# Editing a minibinder against a CsbD-like protein

The target is a CsbD-like protein from Gammaproteobacteria.

Target sequence: MGYKYYEGNWGEMRARAKLQWDKVSYDELEQTKGNFDELADIIQERYGLDRDDAMAQVEDFFSRY

Starting minibinder: SPLSEEEKEELRPKIEDILREIRETGDEEGKDVAIEKLVEFIEEVIKARGGPPSISHDELKSILKDMAKSPSFDVQDILILIELIEQ

Modelled complex:
Amino acid sequence: MGYKYYEGNWGEMRARAKLQWDKVSYDELEQTKGNFDELADIIQERYGLDRDDAMAQVEDFFSRY
Amino acid sequence: SPLSEEEKEELRPKIEDILREIRETGDEEGKDVAIEKLVEFIEEVIKARGGPPSISHDELKSILKDMAKSPSFDVQDILILIELIEQ
Repeated sequence: MGYKYYEGNWGEMRARAKLQWDKVSYDELEQTKGNFDELADIIQERYGLDRDDAMAQVEDFFSRY
Repeated sequence: SPLSEEEKEELRPKIEDILREIRETGDEEGKDVAIEKLVEFIEEVIKARGGPPSISHDELKSILKDMAKSPSFDVQDILILIELIEQ
């Protein structure tokens, strides 16, 4: 869980992530390297969500791609 | 619908020219103009493919302005965006 990464090419996913979470900067998205917990941390902070909600968004996003 | 390989090859040099302008402009005003050109190009491509874009002009411009700050921003990002927002 804490070290889970998107298993595909994160470089191909960053544009998709930017469209999904436009309050997260593109540089911040790149820095995560597709790490679920790092992405959830940023989303939680930028969108004011609790951790479970932020992680659910991340898991749903990666399940589509 | 996904871009065909022929469509990507046709679009690539046009997108690369605009990206080069964004990278090479010396001031923020010129960069904003070049980003606006990119927004309009993307919207034109989507309109030609059956349009309209799923996000507004201002939203697309905001996204592109942020992406353009990254040194890794390139033509592949634009091709992906076209496919995503034509829905």

Every structure and binding effect here is a computed prediction, not an experimental finding.

## E59K and D74E

We begin with binder edits E59K and D74E, which together are predicted to strengthen binding. Neither original residue has a steady partner. Now Lys59 forms a salt bridge with target Asp22, while the longer Glu74 just reaches target Arg14. Both pair opposite charges, which plausibly outweighs the hydrogen bond lost between binder Ser72 and target Glu30. This variant becomes the reference, our best design so far and the basis for further edits.

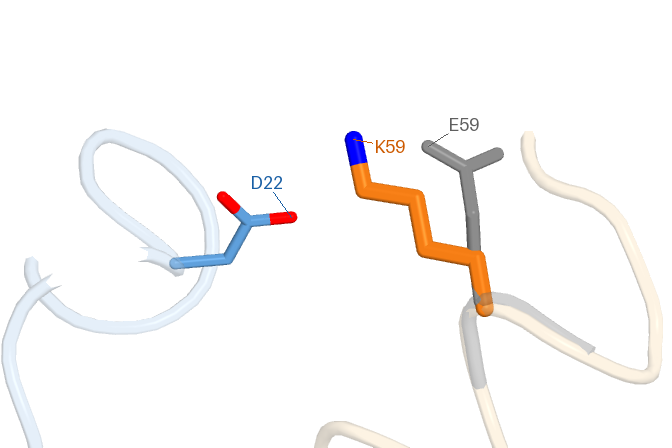
E59K beside target Asp22, with the old side chain gray, the new one orange and target residues blue. Throughout, dashed lines are the polar contacts of just the one model drawn; the discussion ignores those that don't recur across predictions.

## M67Q and E74R

With M67Q and E74R, predicted binding is much weaker. Met67, in the binder's third helix, lies against target Ala15, Lys18 and Tyr26; polar glutamine keeps only the tyrosine. Arg74 leaves the like-charged target Arg14 and grazes Gly11 and Glu12 instead. Poorer packing and the charge reversal could both contribute, and we keep the reference.

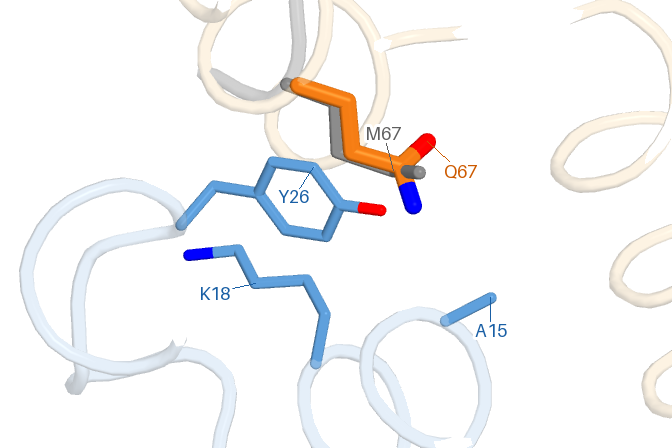
M67Q with target Ala15, Lys18 and Tyr26.

## E74W and D77S

Combining E74W with D77S is predicted to be deleterious. The tryptophan finds no steady partner, giving up the light touch on target Arg14. Ser77, in the binder's fourth helix, still hydrogen-bonds to target Tyr26, as aspartate does. So what might be missing? Both edits remove negative charge near that arginine, a reasonable suspect. Neither is kept.

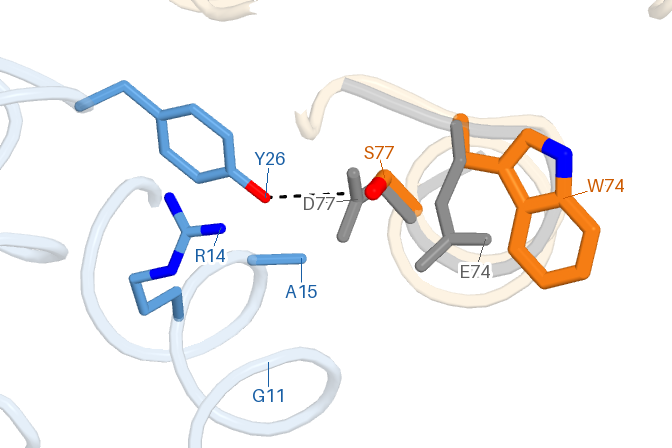
D77S and E74W with target Gly11, Arg14, Ala15 and Tyr26.

## E16A and L84A

Two alanines, E16A and L84A, are predicted to be beneficial. Binder position 16, in the first helix, has no steady target contact before or after. Leu84 rests on target Arg16 and Leu19, which alanine only brushes. Elsewhere, binder Ile63 gains packing on target Leu19 and Asp22, Ile55 loses its packing on Leu19, and Lys59 trades its salt bridge for simple contact with Asp22.

The smaller side chain may let the helices settle differently, although the contacts offer no clear explanation. Both edits enter the reference.

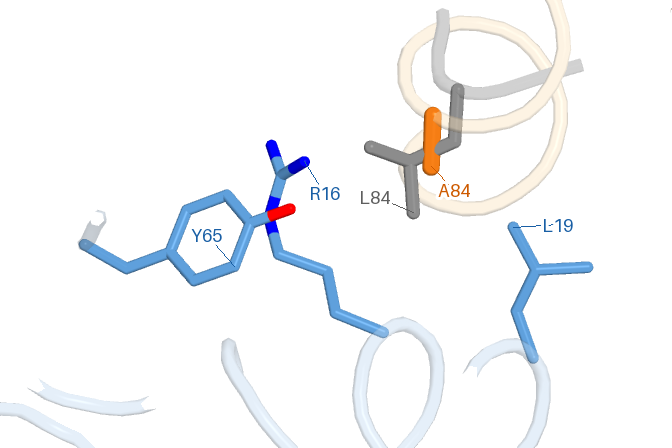
L84A with target Arg16, Leu19 and Tyr65.

## R12A, V45A, S72A and F73L

Predicted binding is stronger with R12A, V45A, S72A and F73L. Binder positions 12 and 45 make no steady target contact in either form, so let's look at the loop before the fourth helix. Ser72 hydrogen-bonds to target Arg14; Ala72 does so through its backbone and also nestles against Glu30. Leu73 lightly touches target Tyr26, where phenylalanine has no steady contact.

Around them, binder Glu74 gains a salt bridge to Arg14, Ser70 packs against Tyr26, and Lys59 recovers its bridge to Asp22, though Ile63 slips off Leu19 and Met67 off Ala15. A better-seated loop is a plausible reading, but we cannot credit any single edit. All four are carried forward.

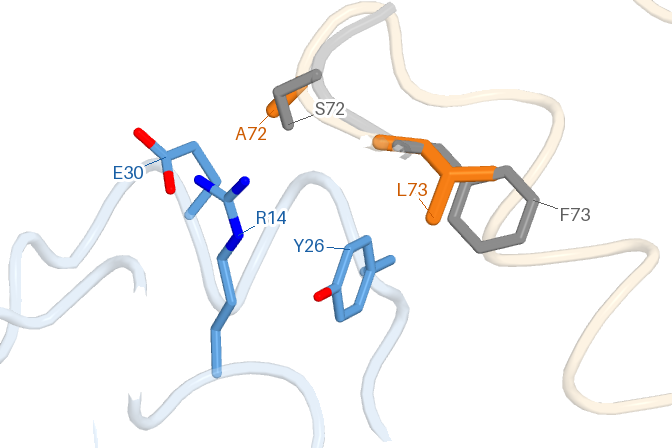
S72A and F73L with target Arg14, Tyr26 and Glu30.

## D17A and E43I

The pair D17A and E43I is predicted to be neutral. These edits remove acidic side chains from the binder's first and second helices, at positions with no steady target contact before or after. The reference stays.

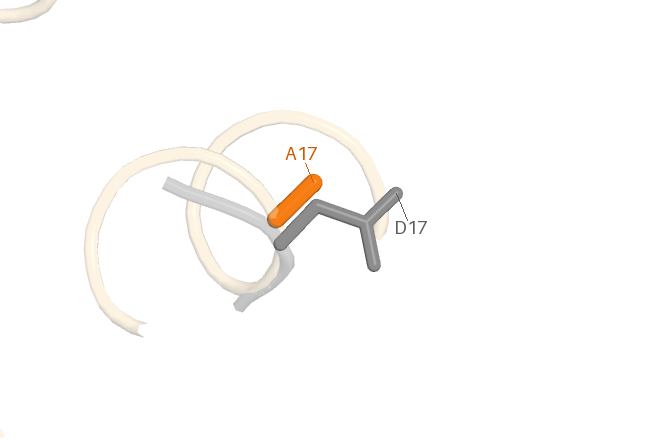
D17A, with no target residue close enough to draw.

## G26P and E43I

Pairing G26P with E43I leaves predicted binding essentially unchanged. Proline restricts a backbone far more than glycine does, but this binder loop does not engage the target with either residue, and nor does position 43. We adopt neither edit.

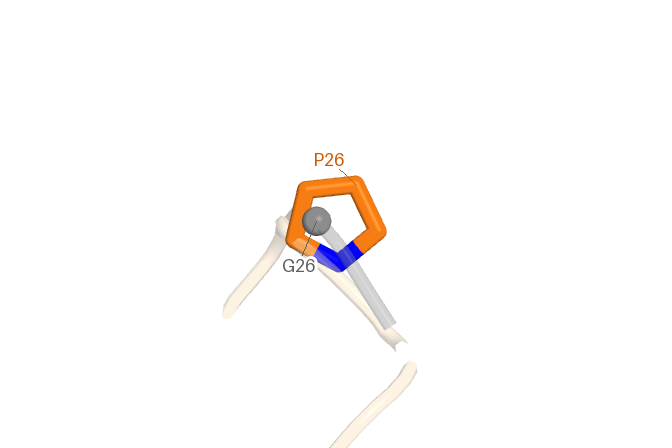
G26P, with no target residue near enough to show.

## E43I and S62L

E43I with S62L is also predicted to be neutral. Binder position 62 belongs to the third helix, which does meet the target, yet neither serine nor leucine makes steady contact, and Ile43 again has no partner. Extra hydrophobic surface seems to offer little with nothing to pack against, and the reference stands.

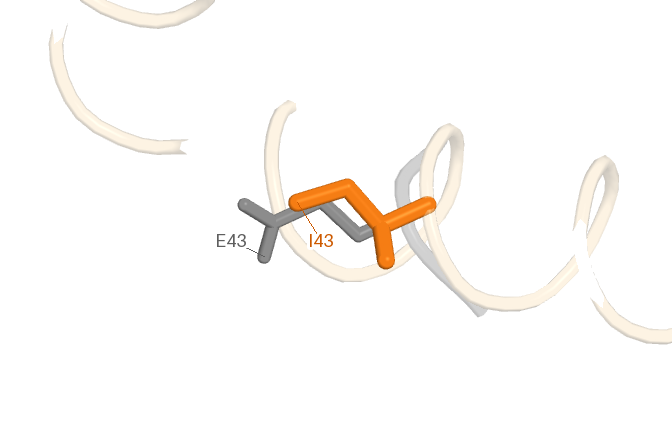
E43I, with no target residue within drawing range.

## I55D, A72G, Q76V and A84P

Together, I55D, A72G, Q76V and A84P are predicted to weaken binding sharply. Gly72 loses alanine's backbone hydrogen bond to target Arg14 and its packing on Glu30. The other edits erase light contacts: binder position 55 with target Leu19, 76 with Gly11 and Glu12, and 84 with Arg16 and Leu19. Binder Glu74 also loses its salt bridge, Ser70 its hydrogen bond to target Asp27, and Asp77 its packing on Tyr26.

Glycine may loosen the loop, and proline may distort the fourth helix. We discard the set.

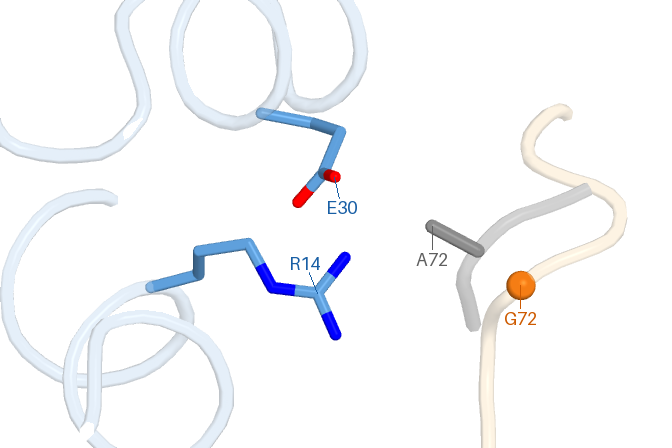
A72G with target Arg14 and Glu30.

## D66Y, K69P, S70L and I80V

For D66Y, K69P, S70L and I80V, predicted binding is far weaker. No reliable bound arrangement emerges, so we can only ask what the original residues provide. Binder Asp66 forms a salt bridge with target Lys18, packs against Ser25 and hydrogen-bonds to the backbone of Tyr26. Lys69 grazes target Asp27, Ser70 hydrogen-bonds to it, and Ile80 covers target Glu12, Ala15 and Arg16.

Tyrosine and leucine cannot readily copy those polar interactions, proline strains a helix, and valine has less reach. Any of these could matter, and none is kept.

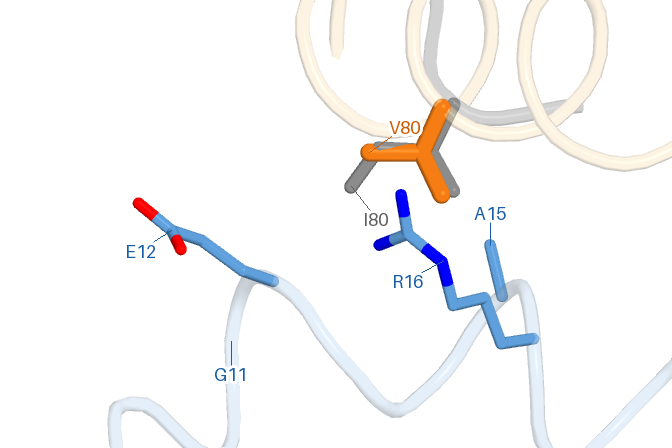
I80V with target Gly11, Glu12, Ala15 and Arg16.

## M67I and E83Q

M67I and E83Q look conservative, yet they are predicted to be strongly deleterious. Ile67 still touches target Lys18 and Tyr26, but Gln83 reduces glutamate's salt bridge with target Arg16 to a glancing contact. Binder Ile63 also comes away from target Asp22, and Ala72 from Glu30. The lost charge may be responsible, or branched isoleucine may fit less well than flexible methionine. We stay with the reference.

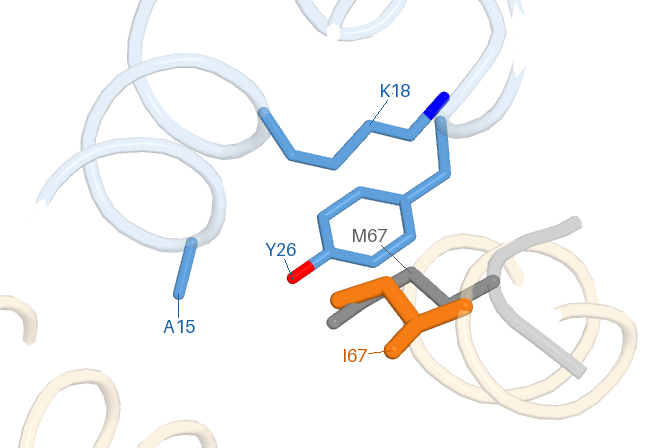
M67I with target Ala15, Lys18 and Tyr26.

## I80S and I85V

Shortening two side chains with I80S and I85V is predicted to weaken binding. Val85 preserves the contact with target Leu19. Ser80, however, exchanges packing across target Glu12, Ala15 and Arg16 for a hydrogen bond to the Glu12 backbone. Binder Ile63 picks up Leu19, while Ser70 loses its packing on Tyr26. The new hydrogen bond probably cannot repay the lost nonpolar coverage, and both isoleucines stay.

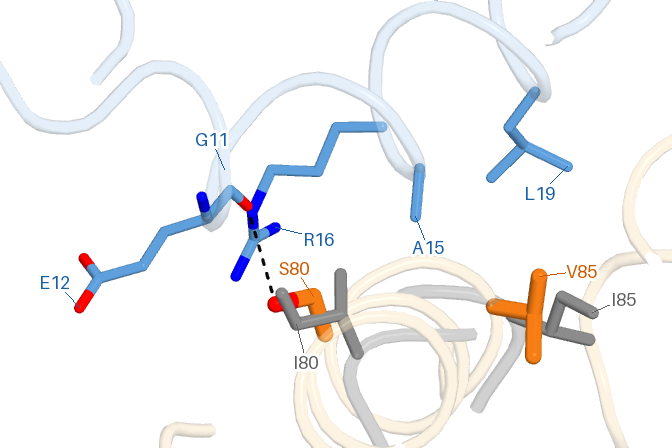
I80S and I85V with target Gly11, Glu12, Ala15, Arg16 and Leu19.

## D66Q and Q76H

Predicted binding falls steeply with D66Q and Q76H. Gln66 still touches and hydrogen-bonds to target Lys18, but lacks aspartate's salt bridge, its Ser25 contact and its bond to the Tyr26 backbone. His76 packs against target Glu12, which glutamine only skims, while binder Ile80 loses that contact and Glu74 loses its bridge to Arg14. This suggests that position 66 needs a short, charged side chain, though the histidine may share the blame. The reference is unchanged.

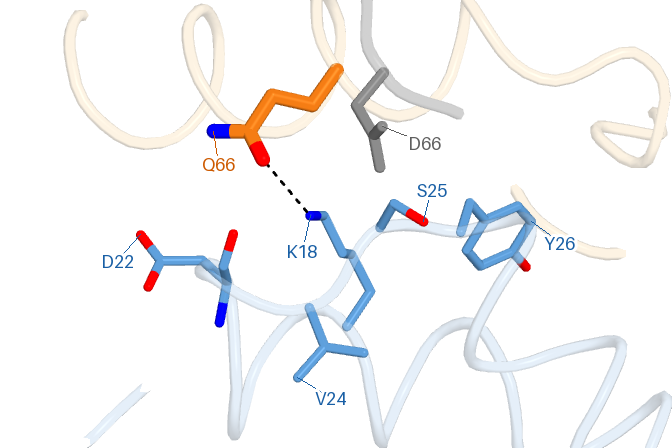
D66Q with target Lys18, Asp22, Val24, Ser25 and Tyr26.

## L73A and L81N

L73A with L81N is predicted to be neutral. Ala73 sits more closely on target Tyr26 than leucine does, whereas Asn81 retains only a trace of leucine's packing on target Ala15 and Leu19. Binder Ile63 gains contact with Leu19, and both Lys59 and Glu74 lose their salt bridges. The contacts do not readily explain why so much change costs so little. With no gain, we keep the reference.

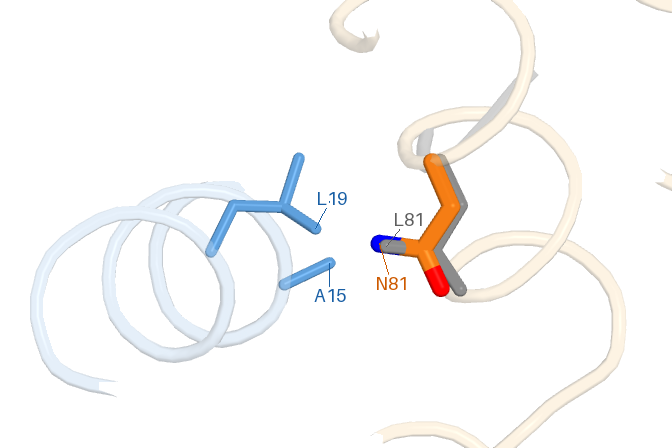
L81N with target Ala15 and Leu19.

## I63G, D66H, D77L and L81I

The combination I63G, D66H, D77L and L81I is predicted to weaken binding greatly, and its placement on the target is uncertain. Glycine removes the side chain that rests on target Lys18 and Asp22, and histidine replaces the acidic partner of Lys18. Leucine cannot supply Asp77's salt bridge to target Arg14 or its hydrogen bond to Tyr26. Ile81 reshapes the side chain facing Ala15 and Leu19. We cannot separate these effects, and none of the edits is kept.

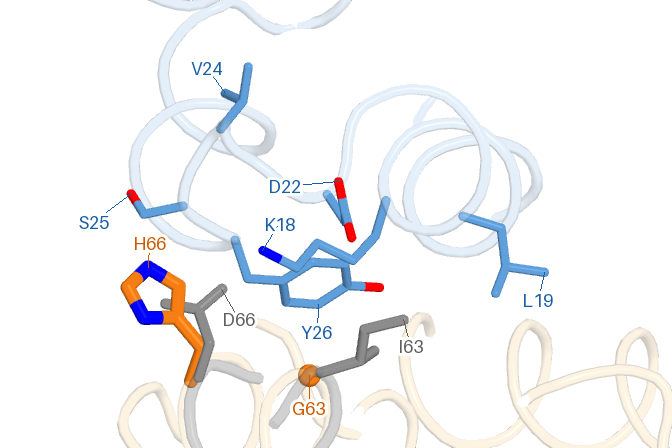
D66H and I63G, laid onto the reference's pose, with target Lys18, Leu19, Asp22, Val24, Ser25 and Tyr26.

## K59E, I63Q, D66T and I80T

With K59E, I63Q, D66T and I80T, predicted binding is much weaker, again without a dependable bound structure. Glu59 would bring negative charge toward target Asp22, and Thr66 has no charge to offer Lys18. Gln63 and Thr80 put polar groups where isoleucines pack, against target Lys18 and Asp22 and around Ala15, respectively. Charge pairing and packing probably suffer together, so the reference remains.

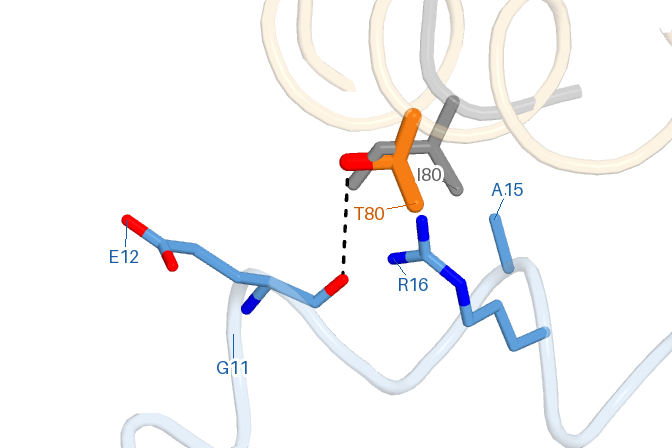
I80T with target Gly11, Glu12, Ala15 and Arg16.

## What this target wants

The best design overall carries R12A, E16A, V45A, E59K, S72A, F73L, D74E and L84A. Its predicted binding is far stronger than the starting design's, and its interface is modelled with confidence.

Final minibinder: SPLSEEEKEELAPKIADILREIRETGDEEGKDVAIEKLVEFIEEAIKARGGPPSISHDKLKSILKDMAKSPALEVQDILILIEAIEQ

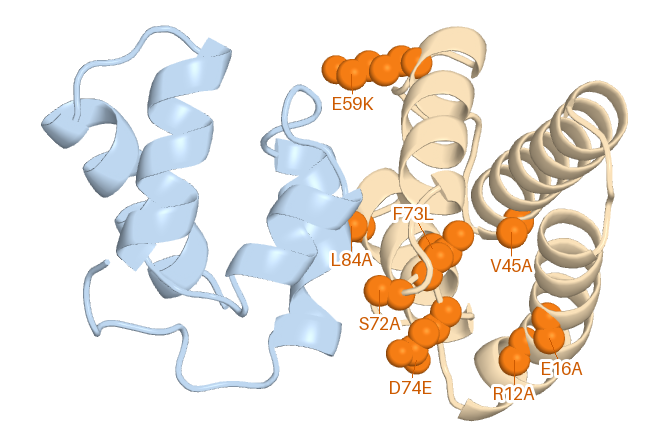
The final complex, with the target pale blue, the binder pale orange and side chains that differ from the start as orange spheres.

The predictions favor an interface carried by the binder's third and fourth helices and the loop between them, with charges that complement the target. Binder Asp66 meets Lys18 and the Tyr26 backbone, and every variant replacing it fares far worse, although always alongside other edits. Asp77 and Glu74 pair with target Arg14, Glu83 with Arg16, and Lys59 with Asp22. The bridges from positions 59 and 74 appear more dispensable.

For packing, the predictions favor binder Met67 against Lys18 and Tyr26, Ile80 over Ala15, Ile63 beside Lys18 and Asp22, and Ile85 on Leu19. Position 81 seems more tolerant, and alanine suffices at 84. In the loop, small residues suit the site, with Ser70 bonding to target Asp27 and Ala72 lying against Glu30.

The predictions argue against removing the acids that face the target's basic residues, making positions 63, 67 or 80 polar, and placing glycine or proline in the contact region. Edits made only at positions without target contact bring no predicted gain.